The target is an RNA polymerase sigma factor of the sigma-70 family from Eubacteriales, or possibly one domain of it.

Target sequence: MTDYNKVEELLEEYANLDIEIKGLEYQIKIEGVKGISYNDMPGSPLPSNKSPIENELNKIRKLKDDKLYLEIKKEAIDNMLRILDESEHKLIILKYIKKLSNQQIASQMHMHENSISNKKKNILIKLYPYAMKHKLIKS

Starting minibinder sequence: SPPPDSVDGQLRAAYERGGPRGVAAYVERVGAELTLDDLHELLRALRDIELGKALYRVVEPDEDADRADLAELDEFRRRYLVRLYRRSVAAADQ

Computed backbone of the complex, before any changes:
């Protein structure tokens, strides 16, 4: 049996990417402000030997790189989802992004609930070769 | 220090040999097989090299030079690494 659970896990991860990227954006902003305040504080126990580039590299660069990586990961998954037709894409959004039950999805898409489960399975089968080819999942 | 035949070791050697141009040449050579995991690893290795260089600074800070360095670091990531990854994806879709 082909392991479609890995594609499903990828879709679950995809649903969280915008929130994770936004969290990193806030952390980058916070660390930028802390760096300025620390260097200007009266009575600092250590002389300020650190340059702006050293503060960036010690504190901020990893956050920026992690954000960039997640943005590109989101783009890669967006590209995968472009192989789906409109109804398939709608099902993925309702199931994984909006996290509706199959009954709720069936109502919105005017389908029987059992048909939702089968349609989801066929979508995962369709996505699997693309995800393997582009190394978004591993065998 | 990383093994010489690892991605991290090869990236360090490329940077020591030619700076950002050396890294770009290395990435271009392997770009047809560049995965998301490779991109993440290259970003980590670059941070280690860049931090090592910053720790050896002896001259009083120059804010304009530091700003130019930071712009170059951002530019290399957007212009070279992301573009090479996108080209790899487009080639695989052929």
């Amino acid at each position: 049996m082909t392991d479609y659970n890995k594609v499903e896990e990828l879709l679950e991860e995809y649903a969280n990417l915008d929130i994770e990227i936004k969290g990193l954006e806030y952390q980058i902003k916070i660390e930028g402000v802390k760096g300025i305040s620390y260097n200007d504080m009266p009575g600092s126990p250590l002389p300020s030997n650190k340059s702006p580039i050293e503060n960036e590299l010690n504190k901020i660069r990893k956050l920026k790189d992690d954000k960039l990586y997640l943005e590109i990961k989101k783009e890669a998954i967006d590209n995968m989802l472009r192989i789906l037709d409109e109804s398939e894409h709608k099902l993925i959004i309702l199931k994984y992004i909006k996290k509706l039950s199959n009954q709720q999805i069936a109502s919105q898409m005017h389908m029987h609930e059992n048909s939702i489960s089968n349609k989801k399975k066929n979508i995962l089968i369709k996505l699997y070769p693309y995800a393997m080819k582009h190394k978004l999942i591993k065998s | 220090s990383p093994p010489p035949d690892s991605v991290d070791g090869q990236l360090r050697a490329a940077y020591e040999r030619g700076g950002p141009r050396g890294v770009a040449a290395y990435v271009e050579r392997v770009g047809a097989e560049l995965t998301l995991d490779d991109l993440h690893e290259l970003l980590r290795a670059l941070r280690d090299i860049e931090l090592g260089k910053a720790l050896y600074r002896v001259v009083e800070p120059d804010e304009d030079a530091d700003r130019a360095d930071l712009a170059e670091l951002d530019e290399f990531r957007r212009r070279y690494l992301v573009r090479l990854y996108r080209r790899s994806v487009a080639a695989a879709d052929q």

All structures and binding outcomes described here come from computation, and none has been measured.

The first round makes the replacement Arg86Asp in the binder's helix 5, where the arginine forms a salt bridge with the target's Glu75. Assuming the binder acquires Arg86Asp, the complex is predicted to be far less stable. No reliable binding pose emerges. The reversal of charge probably turns attraction to Glu75 into repulsion, and the starting design remains the baseline.

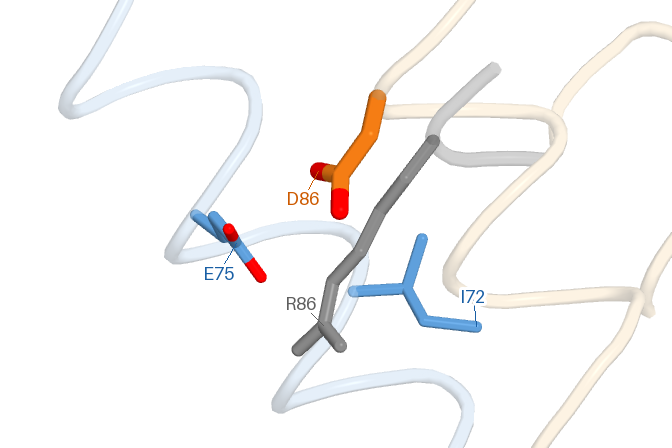
Arg86Asp is shown with the target's Ile72 and Glu75, with the old side chain in gray, the new one in orange and target residues in blue. In every panel, a dashed line is a polar contact in that particular model; the discussion ignores those that don't recur across predictions.

Round two combines Leu39Ile in helix 3 with Arg77Gln in helix 5. Leu39 rests against the target's Ile72, while Arg77 pairs with the target's Asp65 but lies near its similarly charged Arg61. With these replacements, predicted binding is essentially unaffected. Ile39 keeps the Ile72 contact, Gln77 makes no lasting contact, and the pose shifts to bring the binder's Arg78 against the target's Arg61 and Lys64. Losing an attraction and a repulsion together may roughly balance out. Neither replacement is kept.

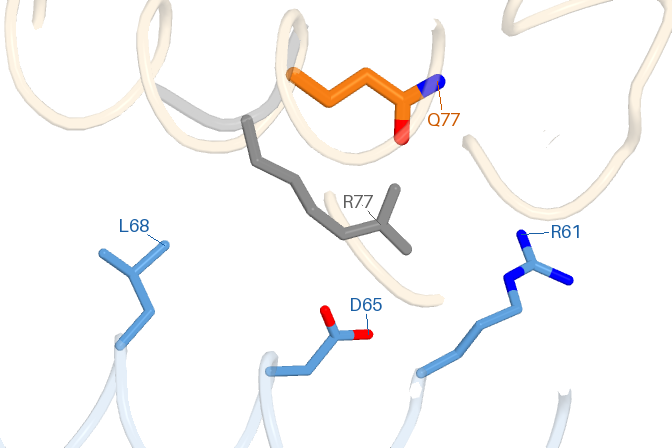
Arg77Gln is shown with the target's Arg61, Asp65 and Leu68.

Round three tests Tyr85Trp in helix 5, where the tyrosine lies against the target's Ile72. As a result of this replacement, much of the predicted affinity is lost. Tryptophan reaches the target's Ile72, Glu75 and Ala76, but among other rearrangements the binder's Leu36 leaves Ile72 and its Asp37 loses a salt bridge to the target's Lys138. The larger ring may disturb the fit of neighboring residues, so the tyrosine stays.

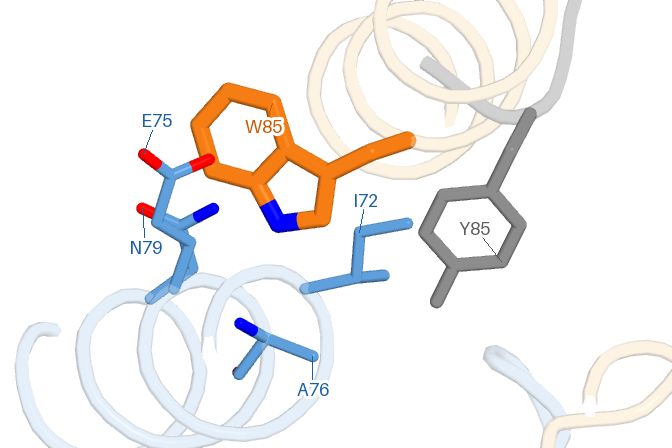
Tyr85Trp is shown with the target's Ile72, Glu75, Ala76 and Asn79.

Round four makes Leu34Gly in the loop before helix 3, where the leucine has no persistent contact with the target. The replacement strengthens the predicted interaction. Gly34 only grazes the target's Lys135, but the pose shifts. The backbone of the binder's Ala32 now hydrogen bonds to Lys135, and its Thr35 moves from Lys135 to the target's Lys138. The binder's Asp37 trades its salt bridge with Lys138 for a hydrogen bond to the target's Tyr69, and its Asp66 leaves the target's Ile53. Glycine's small size and flexibility may let the loop settle more comfortably. This design becomes the baseline.

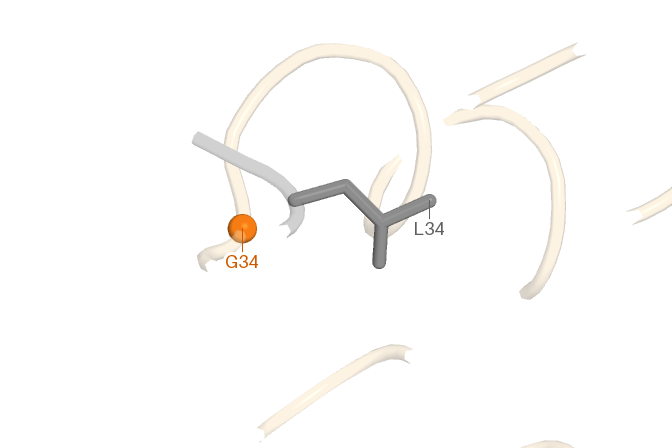
Leu34Gly is shown with the old binder laid onto the new pose and no target residue near enough to draw.

Round five pairs Arg78His with Arg86Tyr, both in helix 5. Arg78 forms a salt bridge with the target's Asp65, hydrogen bonds to its Arg61 backbone and touches its Lys64 and Leu68, while Arg86 pairs with its Glu75. Bearing both replacements, the binder is predicted to bind about as strongly as the baseline. His78 still touches Lys64 and Leu68 and hydrogen bonds to Asp65, and Tyr86 hydrogen bonds to Glu75. Hydrogen bonds can apparently stand in for these salt bridges, but the pair is not adopted.

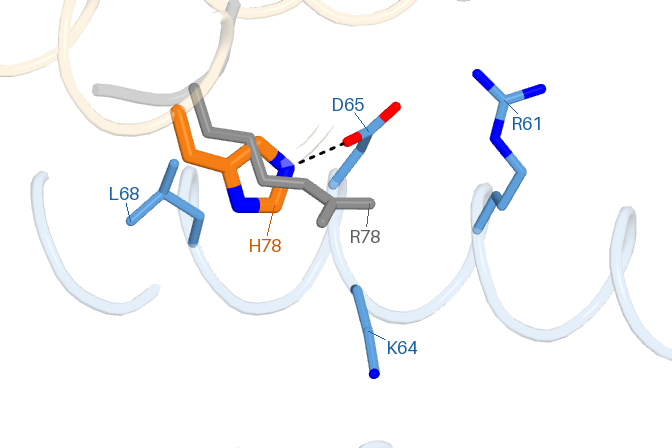
Arg78His is shown with the target's Arg61, Lys64, Asp65 and Leu68.

Round six makes Arg67Glu at a binder loop position with no regular target contact. With this replacement, the complex is expected to be about as stable as before. The glutamate also finds no partner, which probably explains why reversing this charge matters so little. The baseline keeps Arg67.

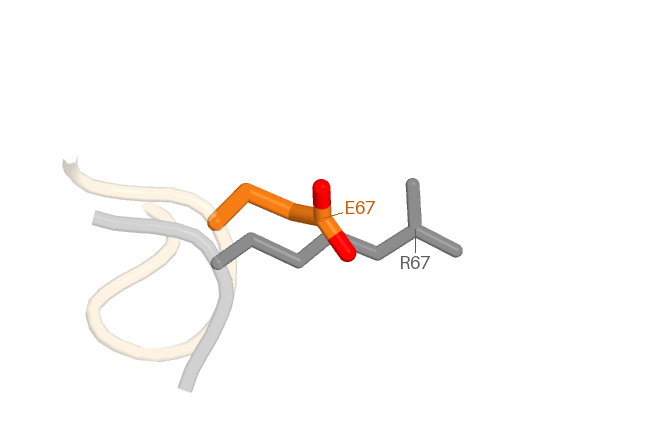
Arg67Glu is shown with no target residue close enough to appear.

Round seven tests Asp74Thr in helix 5, where the aspartate lies against the target's Arg61 and forms a salt bridge with it. Predicted binding suffers severely, and the variant has no dependable pose. Threonine cannot balance the charge of Arg61, and its branching near the backbone suits a helix poorly. Either effect could contribute, and Asp74 is retained.

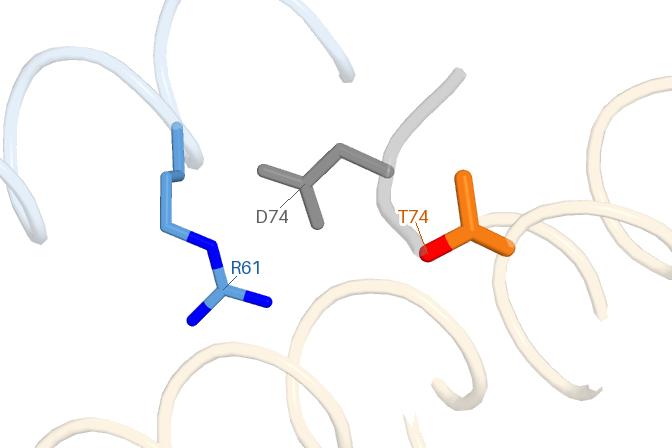
Asp74Thr is shown with the target's Arg61, the variant being laid onto the earlier design's pose.

Round eight combines Leu43Tyr and Arg47Lys in helix 3. Leu43 sits against the target's Asp65. Arg47 forms a salt bridge with Asp65, lies along the target's Arg61 and Lys62, and makes a backbone hydrogen bond with Arg61. The two replacements cause a large loss of predicted affinity, leaving no credible pose. Tyrosine may be too bulky at 43, or lysine may preserve arginine's charge without its hydrogen bonding geometry. The effects cannot be separated, and both replacements are discarded.

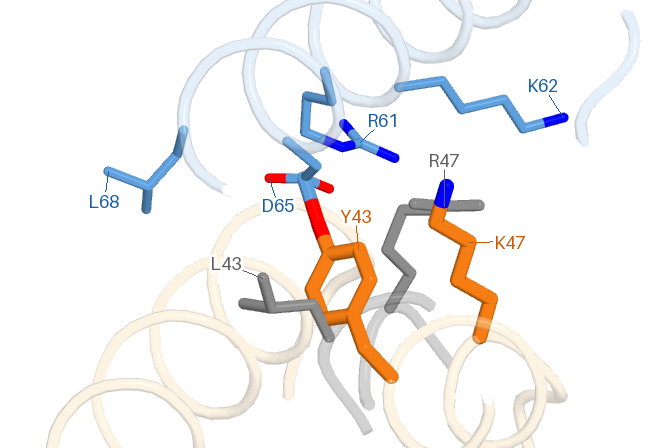
Arg47Lys and Leu43Tyr are shown with the target's Arg61, Lys62, Asp65 and Leu68.

Round nine makes Leu43Arg and Arg47Tyr, at the same two binder positions facing the target's Asp65. This combination greatly weakens the predicted interaction, and again no trustworthy pose results. Offering Asp65 a positive charge from position 43 does not appear sufficient. Both this pair and the previous one lengthen the side chain at 43, which suggests crowding, although the changes at 47 could also be responsible. The baseline stands.

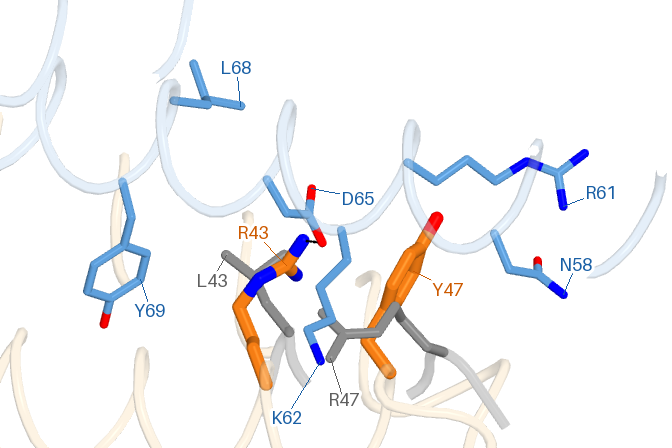
Arg47Tyr and Leu43Arg are shown with the target's Asn58, Arg61, Lys62, Asp65, Leu68 and Tyr69.

Round ten joins Leu36Val in helix 3 to Asp74Ile in helix 5. Leu36 nestles against the target's Tyr69, Ile72 and Lys73 and shares a backbone hydrogen bond with its Lys135, while Asp74 pairs with its Arg61. Carrying these replacements, the binder is expected to bind far less strongly, and it cannot be placed with confidence. Like threonine, isoleucine at 74 is uncharged and branched near the backbone, which could account for the result. The separate effect of Val36 is unknown, and neither is kept.

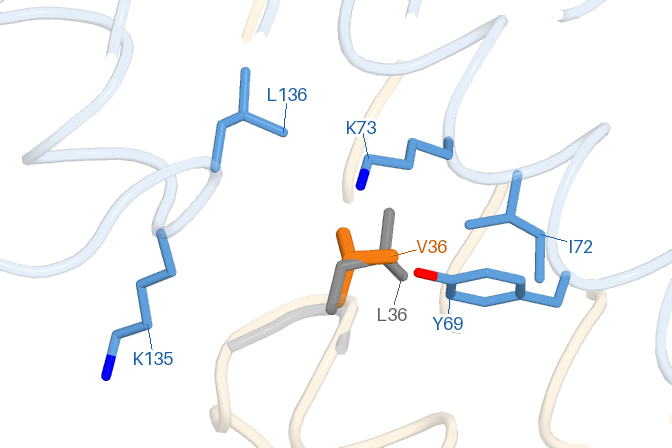
Leu36Val is shown with the target's Tyr69, Ile72, Lys73, Lys135 and Leu136.

Round eleven combines Gly34Arg with Arg86Tyr. The loop glycine brushes the target's Lys135, and Arg86 bridges to the target's Glu75. If the binder acquires both, the complex is predicted to be much less stable, with no well-defined pose. Because Tyr86 is tolerated in round five, albeit alongside another change, suspicion falls on Arg34. It could restrict the loop or repel Lys135. The baseline is unchanged.

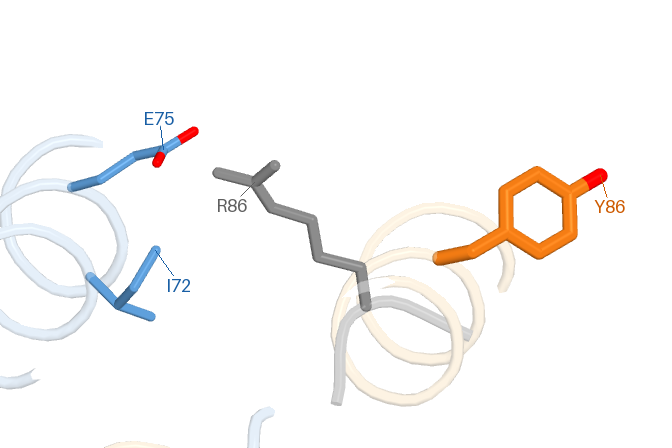
Arg86Tyr is shown with the target's Ile72 and Glu75, the variant being laid onto the earlier design's pose.

Round twelve tests Leu36Phe with Arg47Leu, both in helix 3. Leu36 touches the target's Tyr69, Ile72, Lys73 and Lys135, and Arg47 engages its Arg61, Lys62 and Asp65. Here computed binding suffers greatly. Phe36 preserves the leucine's contacts, whereas Leu47 touches Arg61 and Lys62 but loses Asp65 and the backbone hydrogen bond. The binder's Arg44 gains a salt bridge to the target's Asp66, but its Val82, Ser88 and Asp93 lose contacts with the target's Ile72, Lys135 and His134, respectively. The missing polar group at 47 may be costly, or the ring at 36 may displace helix 5. Both replacements are dropped.

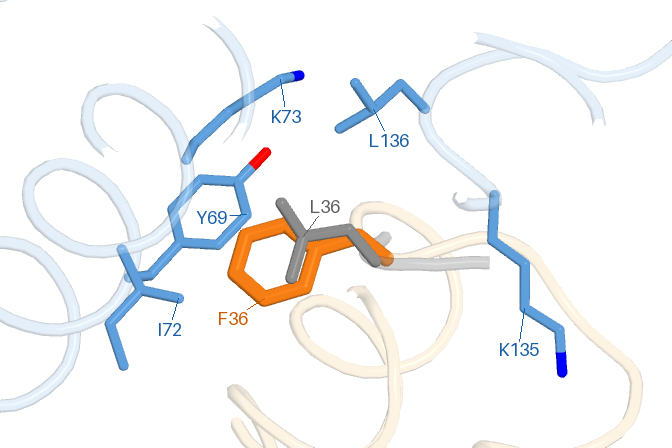
Leu36Phe is shown with the target's Tyr69, Ile72, Lys73, Lys135 and Leu136.

Round thirteen makes Asp66Glu in a binder loop, where the aspartate no longer has a steady target contact. Predicted affinity is neither appreciably gained nor lost. The slightly longer side chain keeps the same charge and still does not engage the target, so little change would be expected. The aspartate stays.

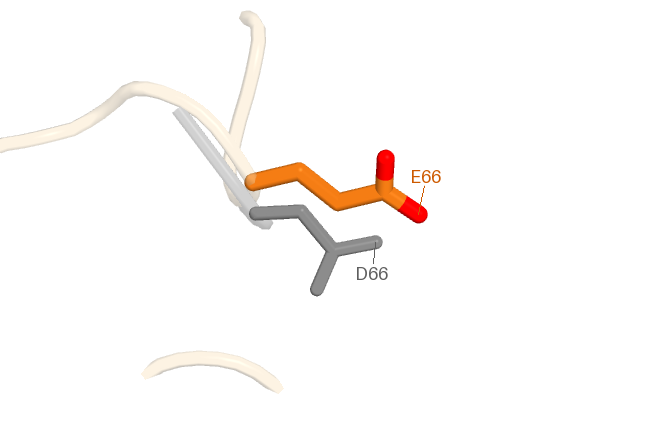
Asp66Glu is shown with no target residue within drawing distance.

Round fourteen combines Asp8Glu in helix 1 with Asp93Tyr near the end of helix 5. Asp8 makes no sustained target contact, and Asp93 hydrogen bonds to the target's His134. Together the replacements strengthen the modelled interaction. Glu8 remains out of contact, while Tyr93 keeps a hydrogen bond to His134 and lies against the target's Tyr130, Lys133 and His134. The binder's Tyr85 also settles against His134 and Lys135, although its Ala32 loses the bond to Lys135. The added aromatic contact is the likelier cause, but neither replacement is tested alone. Both enter the baseline.

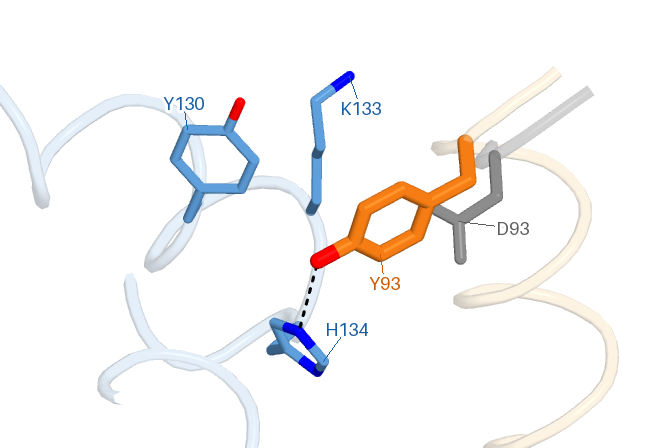
Asp93Tyr is shown with the target's Tyr130, Lys133 and His134.

Round fifteen pairs Val82Leu with Arg86Asn in helix 5. Val82 fits against the target's Leu68 and Ile72, and Arg86 pairs with its Glu75. Bearing these replacements, the binder is predicted to bind less strongly. Leu82 touches only Ile72, Asn86 has no stable partner, and the binder's Tyr85 loses its contacts with the target's His134 and Lys135. Asparagine is probably too short to reach Glu75 as arginine and tyrosine do, and leucine may fit less well than valine. The pair is set aside.

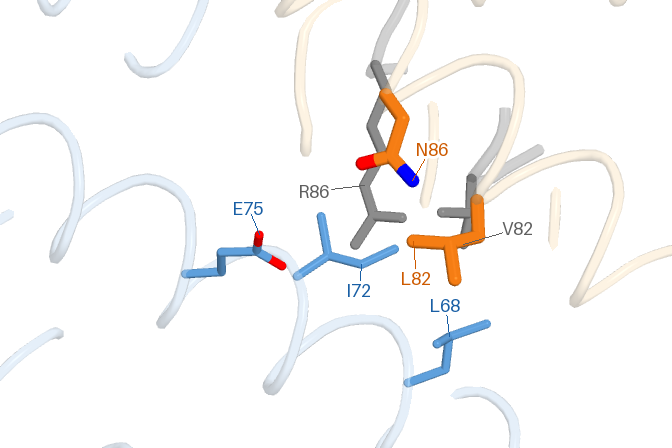
Val82Leu and Arg86Asn are shown with the target's Leu68, Ile72 and Glu75.

Round sixteen tests Arg47Trp in helix 3, replacing the arginine that runs along the target's Arg61 and Lys62 and pairs with its Asp65. The complex is expected to remain about as stable as before. Tryptophan lies against the target's Asn58, Arg61 and Lys62 and hydrogen bonds to Asp65. Its broad surface and ring NH may compensate for the salt bridge, so a positive charge seems dispensable here. The baseline keeps Arg47.

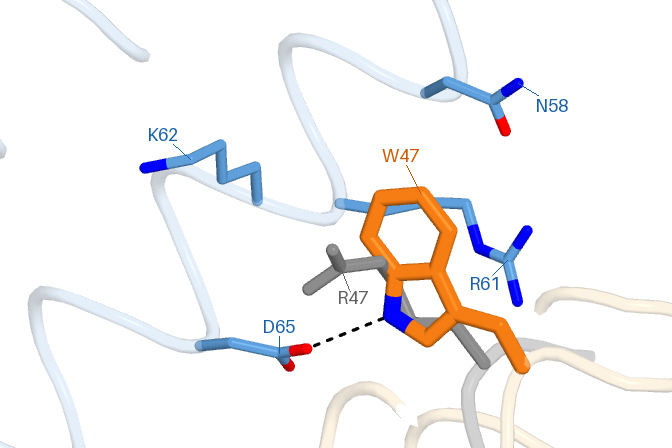
Arg47Trp is shown with the target's Asn58, Arg61, Lys62 and Asp65.

The best design is the baseline from round fourteen, carrying Asp8Glu, Leu34Gly and Asp93Tyr. It has a confidently modelled interface and is predicted to bind far better than the starting design.

Final sequence: SPPPDSVEGQLRAAYERGGPRGVAAYVERVGAEGTLDDLHELLRALRDIELGKALYRVVEPDEDADRADLAELDEFRRRYLVRLYRRSVAAAYQ

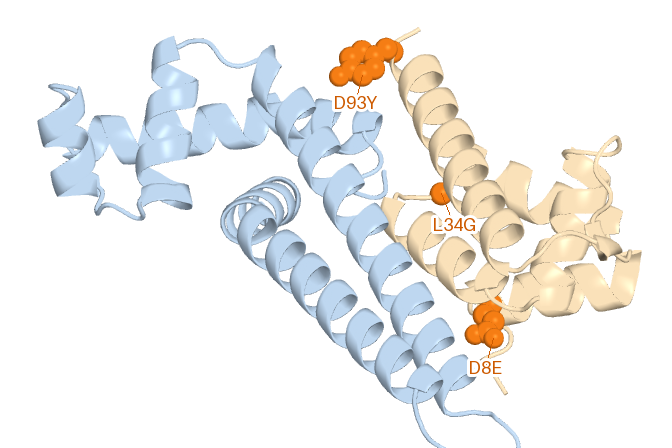
The whole final complex is shown with the target in pale blue, the binder in pale orange and side chains that differ from the start as orange spheres.

Against this target, the predictions favor a binder whose helices 3 and 5 combine close nonpolar contact with well-placed polar groups. The binder's Leu36, Val82 and Tyr85 cover the patch formed by the target's Leu68, Tyr69 and Ile72. Around it, the predictions favor aspartate at binder position 74, opposite the target's Arg61, and a long hydrogen bond donor such as arginine or tyrosine at 86, opposite its Glu75. The binder's Leu43, Arg47, Arg77 and Arg78 surround the target's Asp65, with tryptophan an acceptable alternative at 47. Glycine is favored at loop position 34, and probably tyrosine at 93, where it meets the target's Tyr130, Lys133 and His134.

The predictions argue against aspartate at binder position 86, tryptophan at 85 and uncharged, branched residues at 74. Less certainly, because they appear only in pairs, they also disfavor larger residues at 43 and 82, arginine at 34, leucine at 47 and asparagine at 86. The replacements tried at loop positions 66 and 67, which do not engage the target, make little predicted difference.